# Edits to a nanobody at the surface of a Sporolactobacillus acetyltransferase

## The starting design and how it sits

The target is an acetyltransferase from Sporolactobacillus, possibly one domain of a longer protein, and the binder is a nanobody. The binding outcomes below are read from the interfaces of predicted structures, so structures and outcomes alike are computed, not measured. Whether any of these designs binds in reality is unknown.

Target sequence: MKQVEIISGGPELLDIVEPLWAKLNEYHKKRSTHFSHKFEQLTFEKRKQNLLKEACDVTINLIVDQTNNAYVGYCICTVNKEKQGEIDSLFIENEYRKYGLGAELINRSITWLENYQAQTIVIGVSEGNEHALDFYQKFGFYKRRYILERE

Starting binder sequence: QVQLVESGGGLVQPGGSLRLSCAASGFTSNIRTMAWFRQAPGKEREGVSWLDSRNGITTYVDSVKDRFTISRHNANNTVYLQMNMLKPEDTAIYYCAALVSFPRGGSDIFSPYWGQGTQVTVSS

In silico complex, binder last:
């Protein structure tokens, strides 16, 4: 693994996230059995507009490879008017996984939300990505309910 | 800088056990993750197990889950890998690794550090 930097900022960093988000969206599309068409139709502009419409505040953590200044991972975290916190999305390039950076991003997001005095902290897990549930459980996230959508 | 020294490797029969140790020195308070990696002959180095220094969360690859345990002695800078029910495919050089954080203005730099490795051979 190469030396990396984690930088933090607000919504001004959203456009930097777009190429990484596109990779995450493609991953979800390929893994979805029943809802891949929703990922095909989703654009980052639409995602960004919805996020900014609902969020009272946003933090973005970016992972930057120090050898080539490439952006190789991110986490978007939001809080709304009702102080409901969400870890909106998280992606790390495959070559930078398995070195503890995912845990670092989650820990930073939780710390930010706790300092914001969020009343709840949630993560949505897409159909097809259920293996991530074990990872999130290590940080105290548990399944509370299932939302089922008719195709 | 961080220095990592592995020990405890050796020759063992299938089904046997070994415990690896990794002693860390230097700027150890900045270690965010301690990990074990391994490299089998002719293969790429792969991650095996991770321990988060702040909250103690442990992670394992599927091939060693329930057979290997990563742990840390109290307030010291030594991490262990207990390897049980060893198989010939576990034969490799085992490397200790640390992901170390250094603050830089509004950000943090994360640097990986590696030990020299210790050989584990599982052979009938």
């Amino acid at each position: 693994m190469k030396q990396v930097e984690i930088i933090s900022g607000g919504p001004e960093l959203l456009d930097i996230v777009e190429p990484l988000w596109a990779k995450l969206n493609e991953y979800h599309k390929k893994r979805s059995t029943h809802f891949s068409h929703k990922f095909e139709q989703l654009t980052f502009e639409k995602r960004k507009q919805n996020l900014l419409k609902e969020a009272c505040d946003v933090t973005i953590n970016l992972i930057v490879d120090q050898t080539n200044n490439a952006y190789v991972g991110y986490c978007i975290c939001t809080v709304n008017k009702e102080k409901q916190g969400e870890i909106d999305s998280l992606f790390i390039e495959n070559e930078y996984r398995k070195y503890g950076l995912g845990a670092e991003l989650i820990n930073r997001s939780i710390t930010w939300l706790e300092n914001y005095q969020a009343q709840t902290i949630v993560i949505g897990v897409s159909e097809g990505n259920e293996h991530a549930l074990d990872f999130y459980q290590k940080f105290g996230f548990y399944k509370r309910r299932y939302i089922l959508e008719r195709e | 800088q961080v220095q990592l020294v592995e020990s405890g490797g050796g020759l063992v029969q299938p089904g046997g056990s070994l415990r690896l140790s990794c002693a860390a020195s230097g700027f150890t308070s900045n270690i965010r993750t301690m990990a074990w990696f391994r490299q089998a002959p002719g293969k790429e180095r792969e991650g095996v197990s991770w321990l988060d220094s702040r909250n103690g969360i442990t992670t394992y690859v599927d091939s060693v889950k329930d057979r290997f345990t990563i742990s840390r002695h109290n307030a010291n800078n030594t991490v262990y890998l207990q390897m049980n029910m060893l198989k010939p495919e576990d034969t490799a050089i085992y490397y200790c690794a640390a992901l170390v954080s250094f603050p830089r203005g509004g950000s943090d730099i994360f640097s990986p550090y590696w030990g020299q490795g210790t050989q584990v051979t599982v052979s009938s």

Residues are numbered sequentially along each chain. In the model, the binder's CDR3 lies along the target's first strand: Asp108 and Phe110 pair backbone to backbone with target Ile6 and Val4, and Ile109 rests against target Gln3, Glu5 and Gln66. CDR1 and CDR2 face the helix that begins near target Leu101, where binder Arg32 and Arg54 both form salt bridges with target Glu104. Binder Trp50 covers target Lys98, while Leu99 of CDR3 touches target Met1, Tyr99 and Leu101.

Each mutant below is compared with the reference, meaning the best design so far.

## Asp52→Glu

The binder is changed by Asp52→Glu, and what follows for predicted binding is a large enhancement. The mutant becomes the reference. In CDR2, Asp52 hydrogen-bonds to target Asn107; Glu52 gives up that bond and touches target Ala103 instead. Nearby, binder Thr33 and Leu99 gain contact with target Gly100, and Phe110 with target Leu101. The extra length, with the negative charge kept, plausibly suits this stretch of helix.

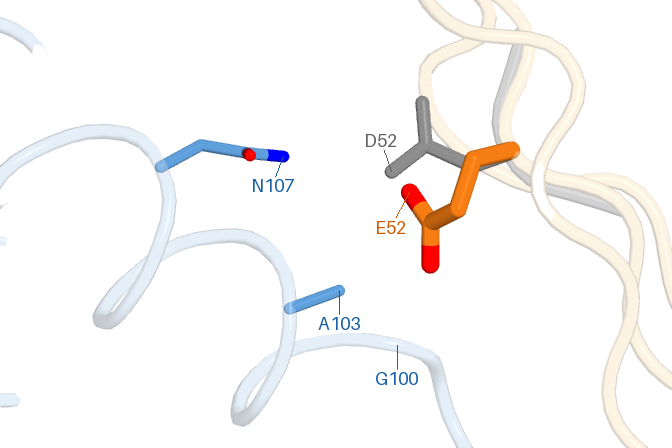
Asp52→Glu, with the old side chain in gray, the new one in orange and target residues Gly100, Ala103 and Asn107 in blue. Throughout, dashed lines are the polar contacts of just the one model drawn; the text counts only contacts that most of the models share.

## Trp50→Ser

The effect of Trp50→Ser on predicted binding is detrimental, and the reference stands. Trp50, in CDR2, lies against target Lys98 and its side chain hydrogen-bonds to that residue's backbone. Ser50 keeps no steady contact with the target. Binder Glu52 gains a hydrogen bond to target Asn107 but also comes near the like charge of target Glu104. The likely reason is size: serine is too small to replace the broad aromatic surface.

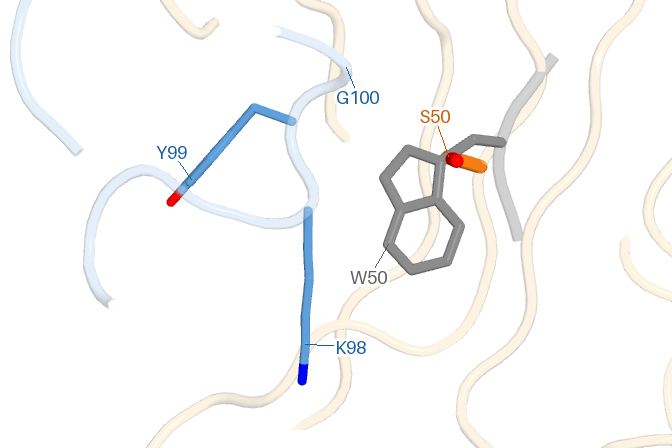
Trp50→Ser, with target residues Lys98, Tyr99 and Gly100.

## Arg104→Tyr

Consider Arg104→Tyr, which is predicted to worsen binding by a wide margin; the edit is not kept. Arg104 sits in CDR3 and in this reference makes only slight contact with target Gln66. The model does not place Tyr104 with confidence, so the contacts do not explain the size of the loss. A bulky aromatic ring may simply be a poor fit beside the polar side chains of target Glu5 and Gln66.

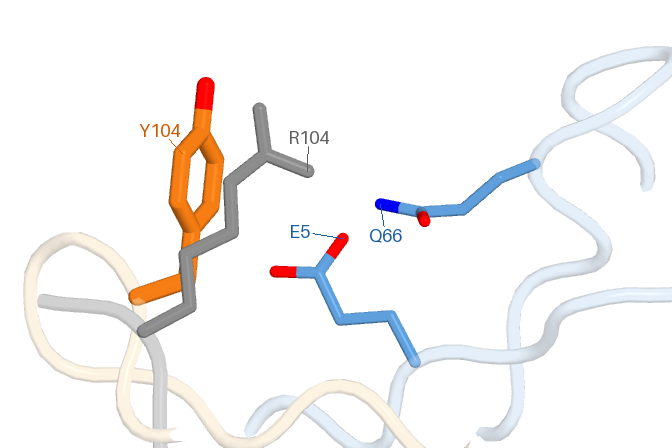
Arg104→Tyr, with target residues Glu5 and Gln66.

## Glu52→Met

For the variant Glu52→Met, the verdict is destabilizing for predicted binding, and Glu52 stays in the reference. Met52 still touches target Ala103, as Glu52 does, so that contact alone is not enough. Around it, binder Thr33 and Leu99 lose target Gly100, and Phe110 loses target Leu101. Methionine is about as long as glutamate but uncharged, which suggests that the acid's charge matters here as well as its reach.

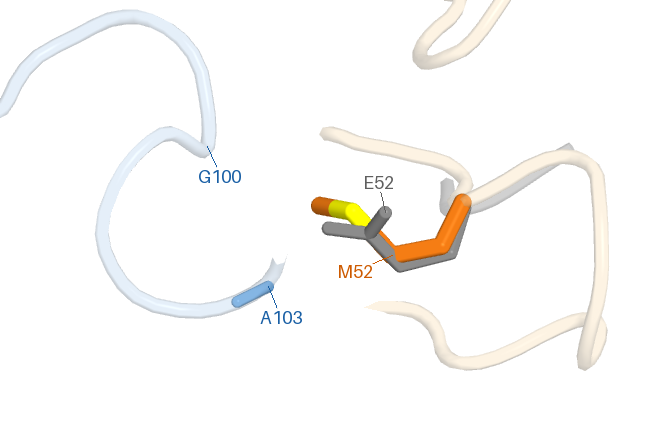
Glu52→Met, with target residues Gly100 and Ala103.

## Ile109→Asn

The binder is changed by Ile109→Asn, and what follows for predicted binding is severe impairment. The reference is unchanged. Ile109, in CDR3, rests against target Gln3, Glu5 and Gln66, whereas Asn109 has no reliable modelled position. Asparagine is polar and offers little of isoleucine's hydrophobic surface, a probable cause of the loss.

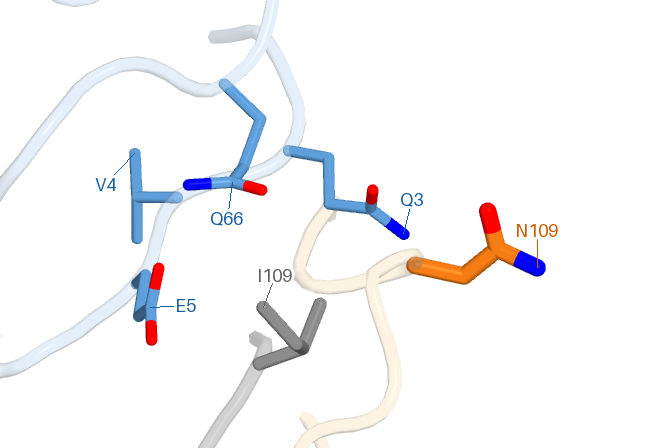
Ile109→Asn, the mutant laid onto the earlier design's pose, with target residues Gln3, Val4, Glu5 and Gln66.

## Asp108→Glu

The effect of Asp108→Glu on predicted binding is favorable, and the mutant becomes the reference. This CDR3 residue keeps both its backbone pairing with target Ile6 and its salt bridge with target Arg108. Glu108 also comes close to target Glu104, a like charge that should not help, while binder Pro112 gains contact with target Tyr99. The acid that answers Arg108 is preserved, but the contacts do not clearly show where the gain comes from.

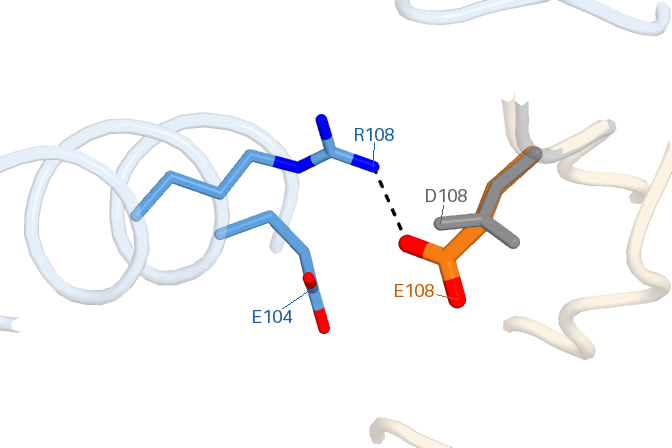
Asp108→Glu, with target residues Glu104 and Arg108.

## Phe110→His

Consider Phe110→His, which is predicted to worsen binding greatly; Phe110 is retained. In CDR3, Phe110 pairs through its backbone with target Val4 and touches target Ile6, Leu101 and Glu104. His110 keeps all of these except Leu101. Elsewhere, binder Leu99 loses target Gly100, and Pro112 moves from target Tyr99 to Lys2. A smaller, more polar ring is probably less at home beside Ile6.

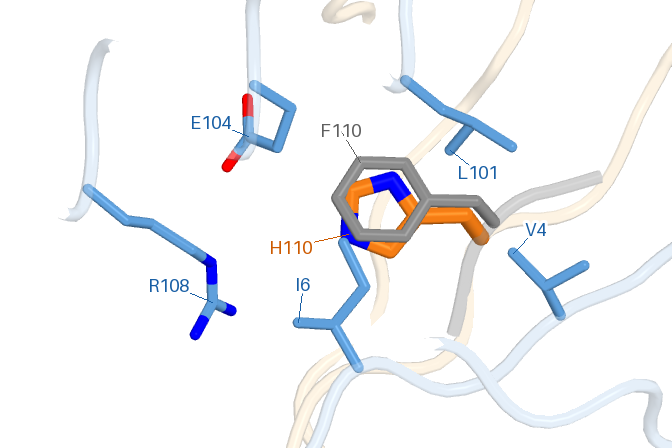
Phe110→His, with target residues Val4, Ile6, Leu101, Glu104 and Arg108.

## Ile109→Phe

For the variant Ile109→Phe, the verdict is neutral for predicted binding, and the reference keeps Ile109. Phe109 holds on to target Glu5 and Gln66 but leaves Gln3. Binder Arg104 loses its salt bridge with target Glu5 and its hydrogen bond to Gln66, while Phe110 gains contact with target Val4. Both side chains are large and hydrophobic, which may be why the exchange is tolerated.

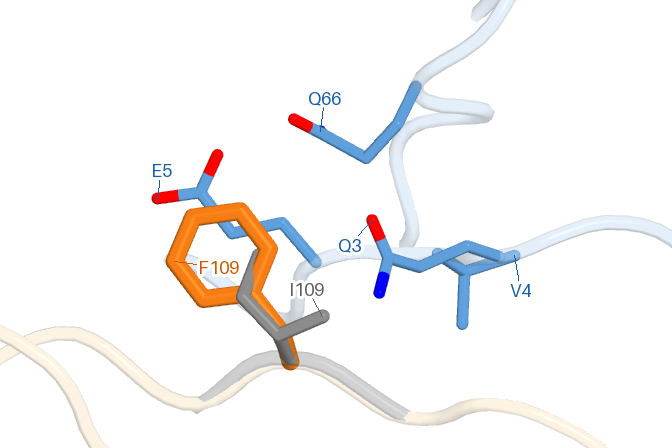
Ile109→Phe, with target residues Gln3, Val4, Glu5 and Gln66.

## Phe110→Leu

The binder is changed by Phe110→Leu, and what follows for predicted binding is again a large impairment. The reference is unchanged. Leu110 preserves the backbone pairing with target Val4 and the contact with Ile6, but not those with Leu101 and Glu104. Binder Leu99 also loses target Gly100 and Leu101. Leucine is hydrophobic yet lacks the aromatic ring, so hydrophobicity alone does not appear to satisfy this site.

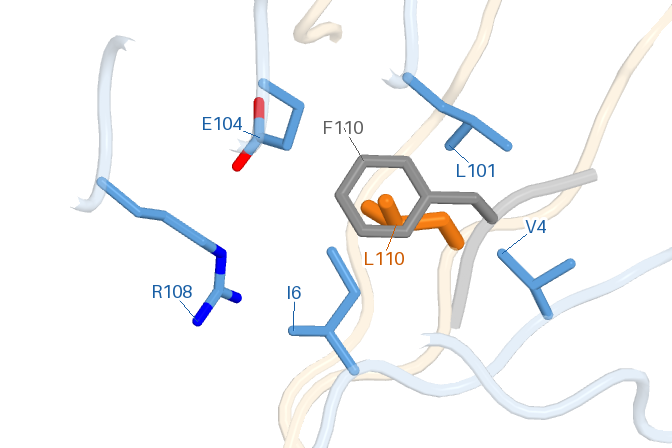
Phe110→Leu, with target residues Val4, Ile6, Leu101, Glu104 and Arg108.

## Arg104→Ser

The effect of Arg104→Ser on predicted binding is neutral, and Arg104 stays. In this reference Arg104 forms a salt bridge with target Glu5 and a hydrogen bond to Gln66. Ser104 gives up both and grazes Glu5 at most. These polar contacts therefore seem to carry little weight in the prediction, perhaps because they sit in an already polar patch.

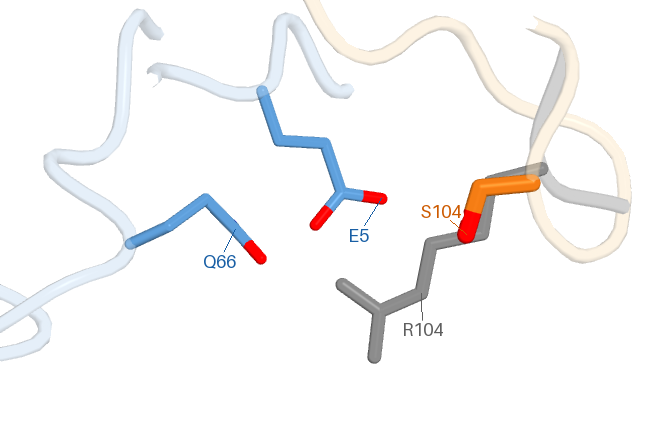
Arg104→Ser, with target residues Glu5 and Gln66.

## Pro112→Phe

Consider Pro112→Phe, which is predicted to improve binding; the mutant becomes the reference. Late in CDR3, Phe112 meets the same two target residues as Pro112, Met1 and Tyr99. Several neighbors give up contacts: binder Phe37 and Trp114 with target Tyr99, and Phe110 with Leu101. The benefit may come from a larger aromatic surface against Met1 and Tyr99, though the contacts show no net gain.

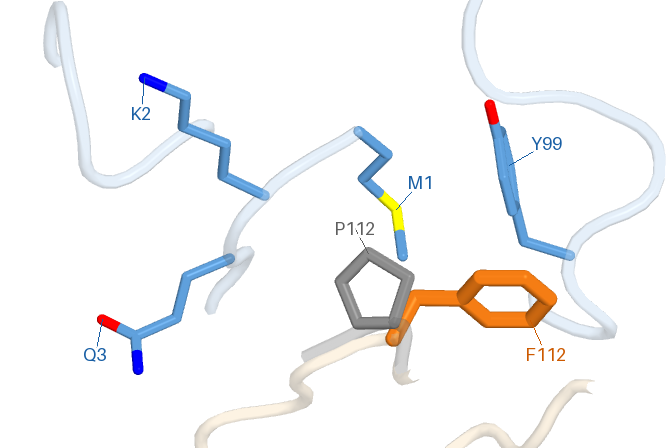
Pro112→Phe, with target residues Met1, Lys2, Gln3 and Tyr99.

## Arg32→Tyr

For the variant Arg32→Tyr, the verdict is strongly destabilizing for predicted binding, and the reference stands. Arg32, in CDR1, forms a salt bridge with target Glu104. Tyr32 still touches Glu104 but cannot supply the positive charge, the likeliest reason for the loss. In CDR3, Glu108 also loses its backbone pairing with target Ile6, and Phe112 its contact with Met1.

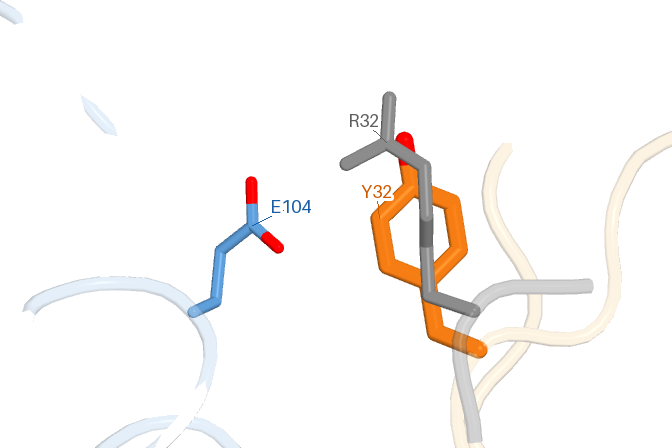
Arg32→Tyr, with target residue Glu104.

## Leu99→Ile

The binder is changed by Leu99→Ile, and what follows for predicted binding is a large impairment. Leu99 is kept. At the start of CDR3, Leu99 touches target Gly100 and Leu101; Ile99 touches Tyr99 instead. Binder Phe112 shifts from target Met1 to Lys2 and Leu101. Size and polarity hardly change, so the side chain's shape is the likelier issue.

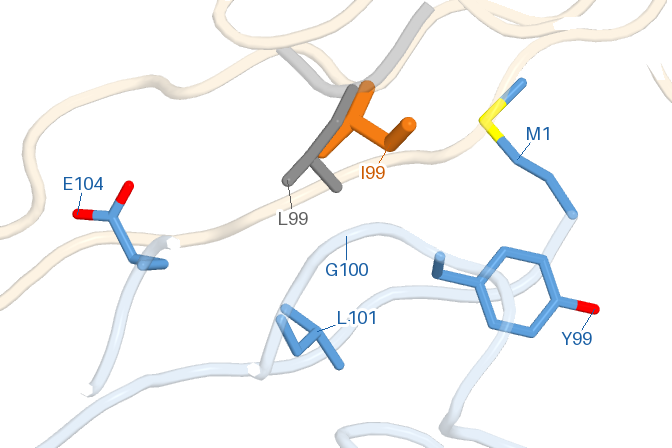
Leu99→Ile, with target residues Met1, Tyr99, Gly100, Leu101 and Glu104.

## Ser111→Lys

The effect of Ser111→Lys on predicted binding is neutral, and the reference is unchanged. Ser111, in CDR3, hydrogen-bonds to target Gln3. Lys111 loses that bond and only brushes Lys2 and Gln3, while binder Arg104 loses its hydrogen bond to target Gln66. The bonds given up appear to count for little, and a positive charge beside target Lys2 offers no obvious benefit.

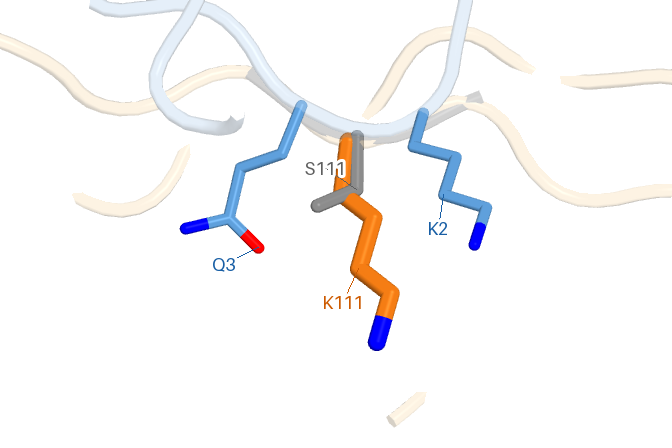
Ser111→Lys, with target residues Lys2 and Gln3.

## Ser111→Arg

Consider Ser111→Arg, which is predicted to leave binding about where it was; Ser111 remains. Unlike lysine, Arg111 keeps the hydrogen bond to target Gln3 and adds side-chain contact with it. Binder Arg104 again loses its bond to Gln66. A larger side chain seems to gain little at this polar spot.

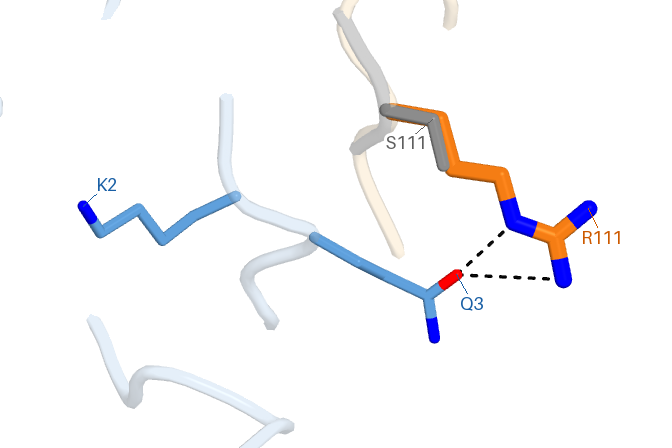
Ser111→Arg, with target residues Lys2 and Gln3.

## Phe110→His, now alongside Phe112

For the variant Phe110→His in the current reference, the verdict is destabilizing for predicted binding, and Phe110 stays. His110 retains every contact Phe110 makes here: the backbone pairing with target Val4, and Ile6 and Glu104. Binder Phe112 loses target Met1, which Tyr113 picks up. With the residue's own contacts unchanged, histidine's greater polarity remains a plausible cause.

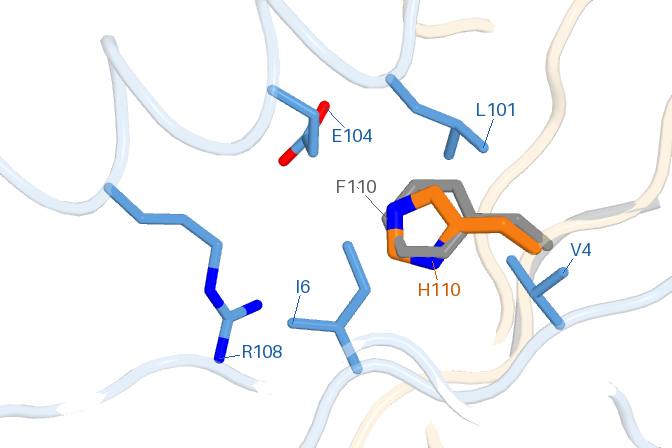
Phe110→His in the Phe112 design, with target residues Val4, Ile6, Leu101, Glu104 and Arg108.

## Arg104→Lys

The binder is changed by Arg104→Lys, and what follows for predicted binding is no net effect. Arg104 is kept. Lys104 exchanges the hydrogen bond to target Gln66 for a salt bridge with Glu5. The positive charge is conserved, and either polar partner seems to serve equally well.

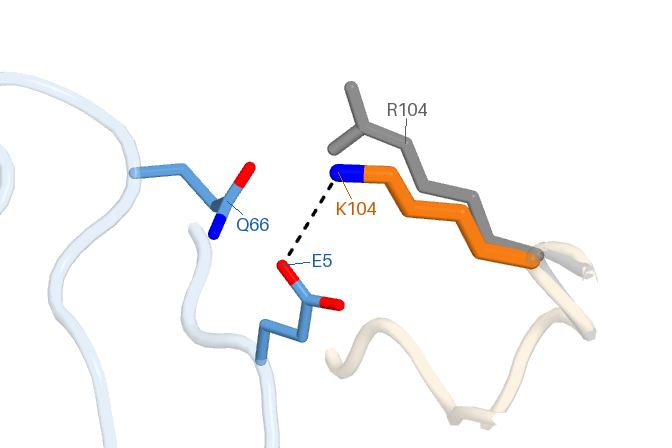
Arg104→Lys, with target residues Glu5 and Gln66.

## The best design

The best design overall carries Asp52→Glu + Asp108→Glu + Pro112→Phe. Its predicted binding is far better than that of the starting design, and its interface is modelled with confidence. Glu52 now touches target Ala103 and Phe139 and hydrogen-bonds to Asn107.

Final binder sequence: QVQLVESGGGLVQPGGSLRLSCAASGFTSNIRTMAWFRQAPGKEREGVSWLESRNGITTYVDSVKDRFTISRHNANNTVYLQMNMLKPEDTAIYYCAALVSFPRGGSEIFSFYWGQGTQVTVSS

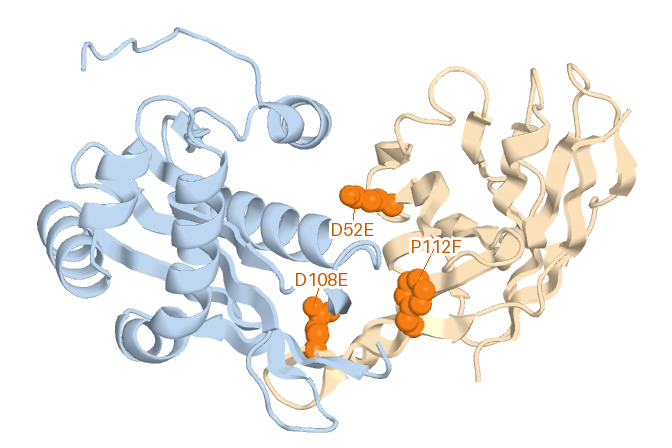
The whole final complex, with the target in pale blue, the binder in pale orange and the side chains that differ from the start as orange spheres.

## What this target wants from a binder

The predictions favor a binder that meets the target's helix with charge and its first strand and nearby loops with hydrophobic surface. Position 32 needs a positive side chain for target Glu104; tyrosine does not replace it. Position 52 favors glutamate over both aspartate and methionine, so length and negative charge appear to matter together. At position 108, glutamate is preferred to aspartate, and either can pair with target Arg108.

Position 50 calls for tryptophan's broad surface over target Lys98, not a small serine. Position 99 favors leucine, and even isoleucine is costly. Position 110 wants phenylalanine, since neither histidine nor leucine suffices. Position 109 accepts isoleucine or phenylalanine but not asparagine, and position 112 favors phenylalanine over proline, near target Met1 and Tyr99.

Positions 104 and 111 are more forgiving. Arginine, lysine and serine are predicted to perform alike at both, although tyrosine at 104 is best avoided. Extra polar contacts there have not improved predicted binding, so the helix-facing charges and the hydrophobic CDR3 positions deserve attention first.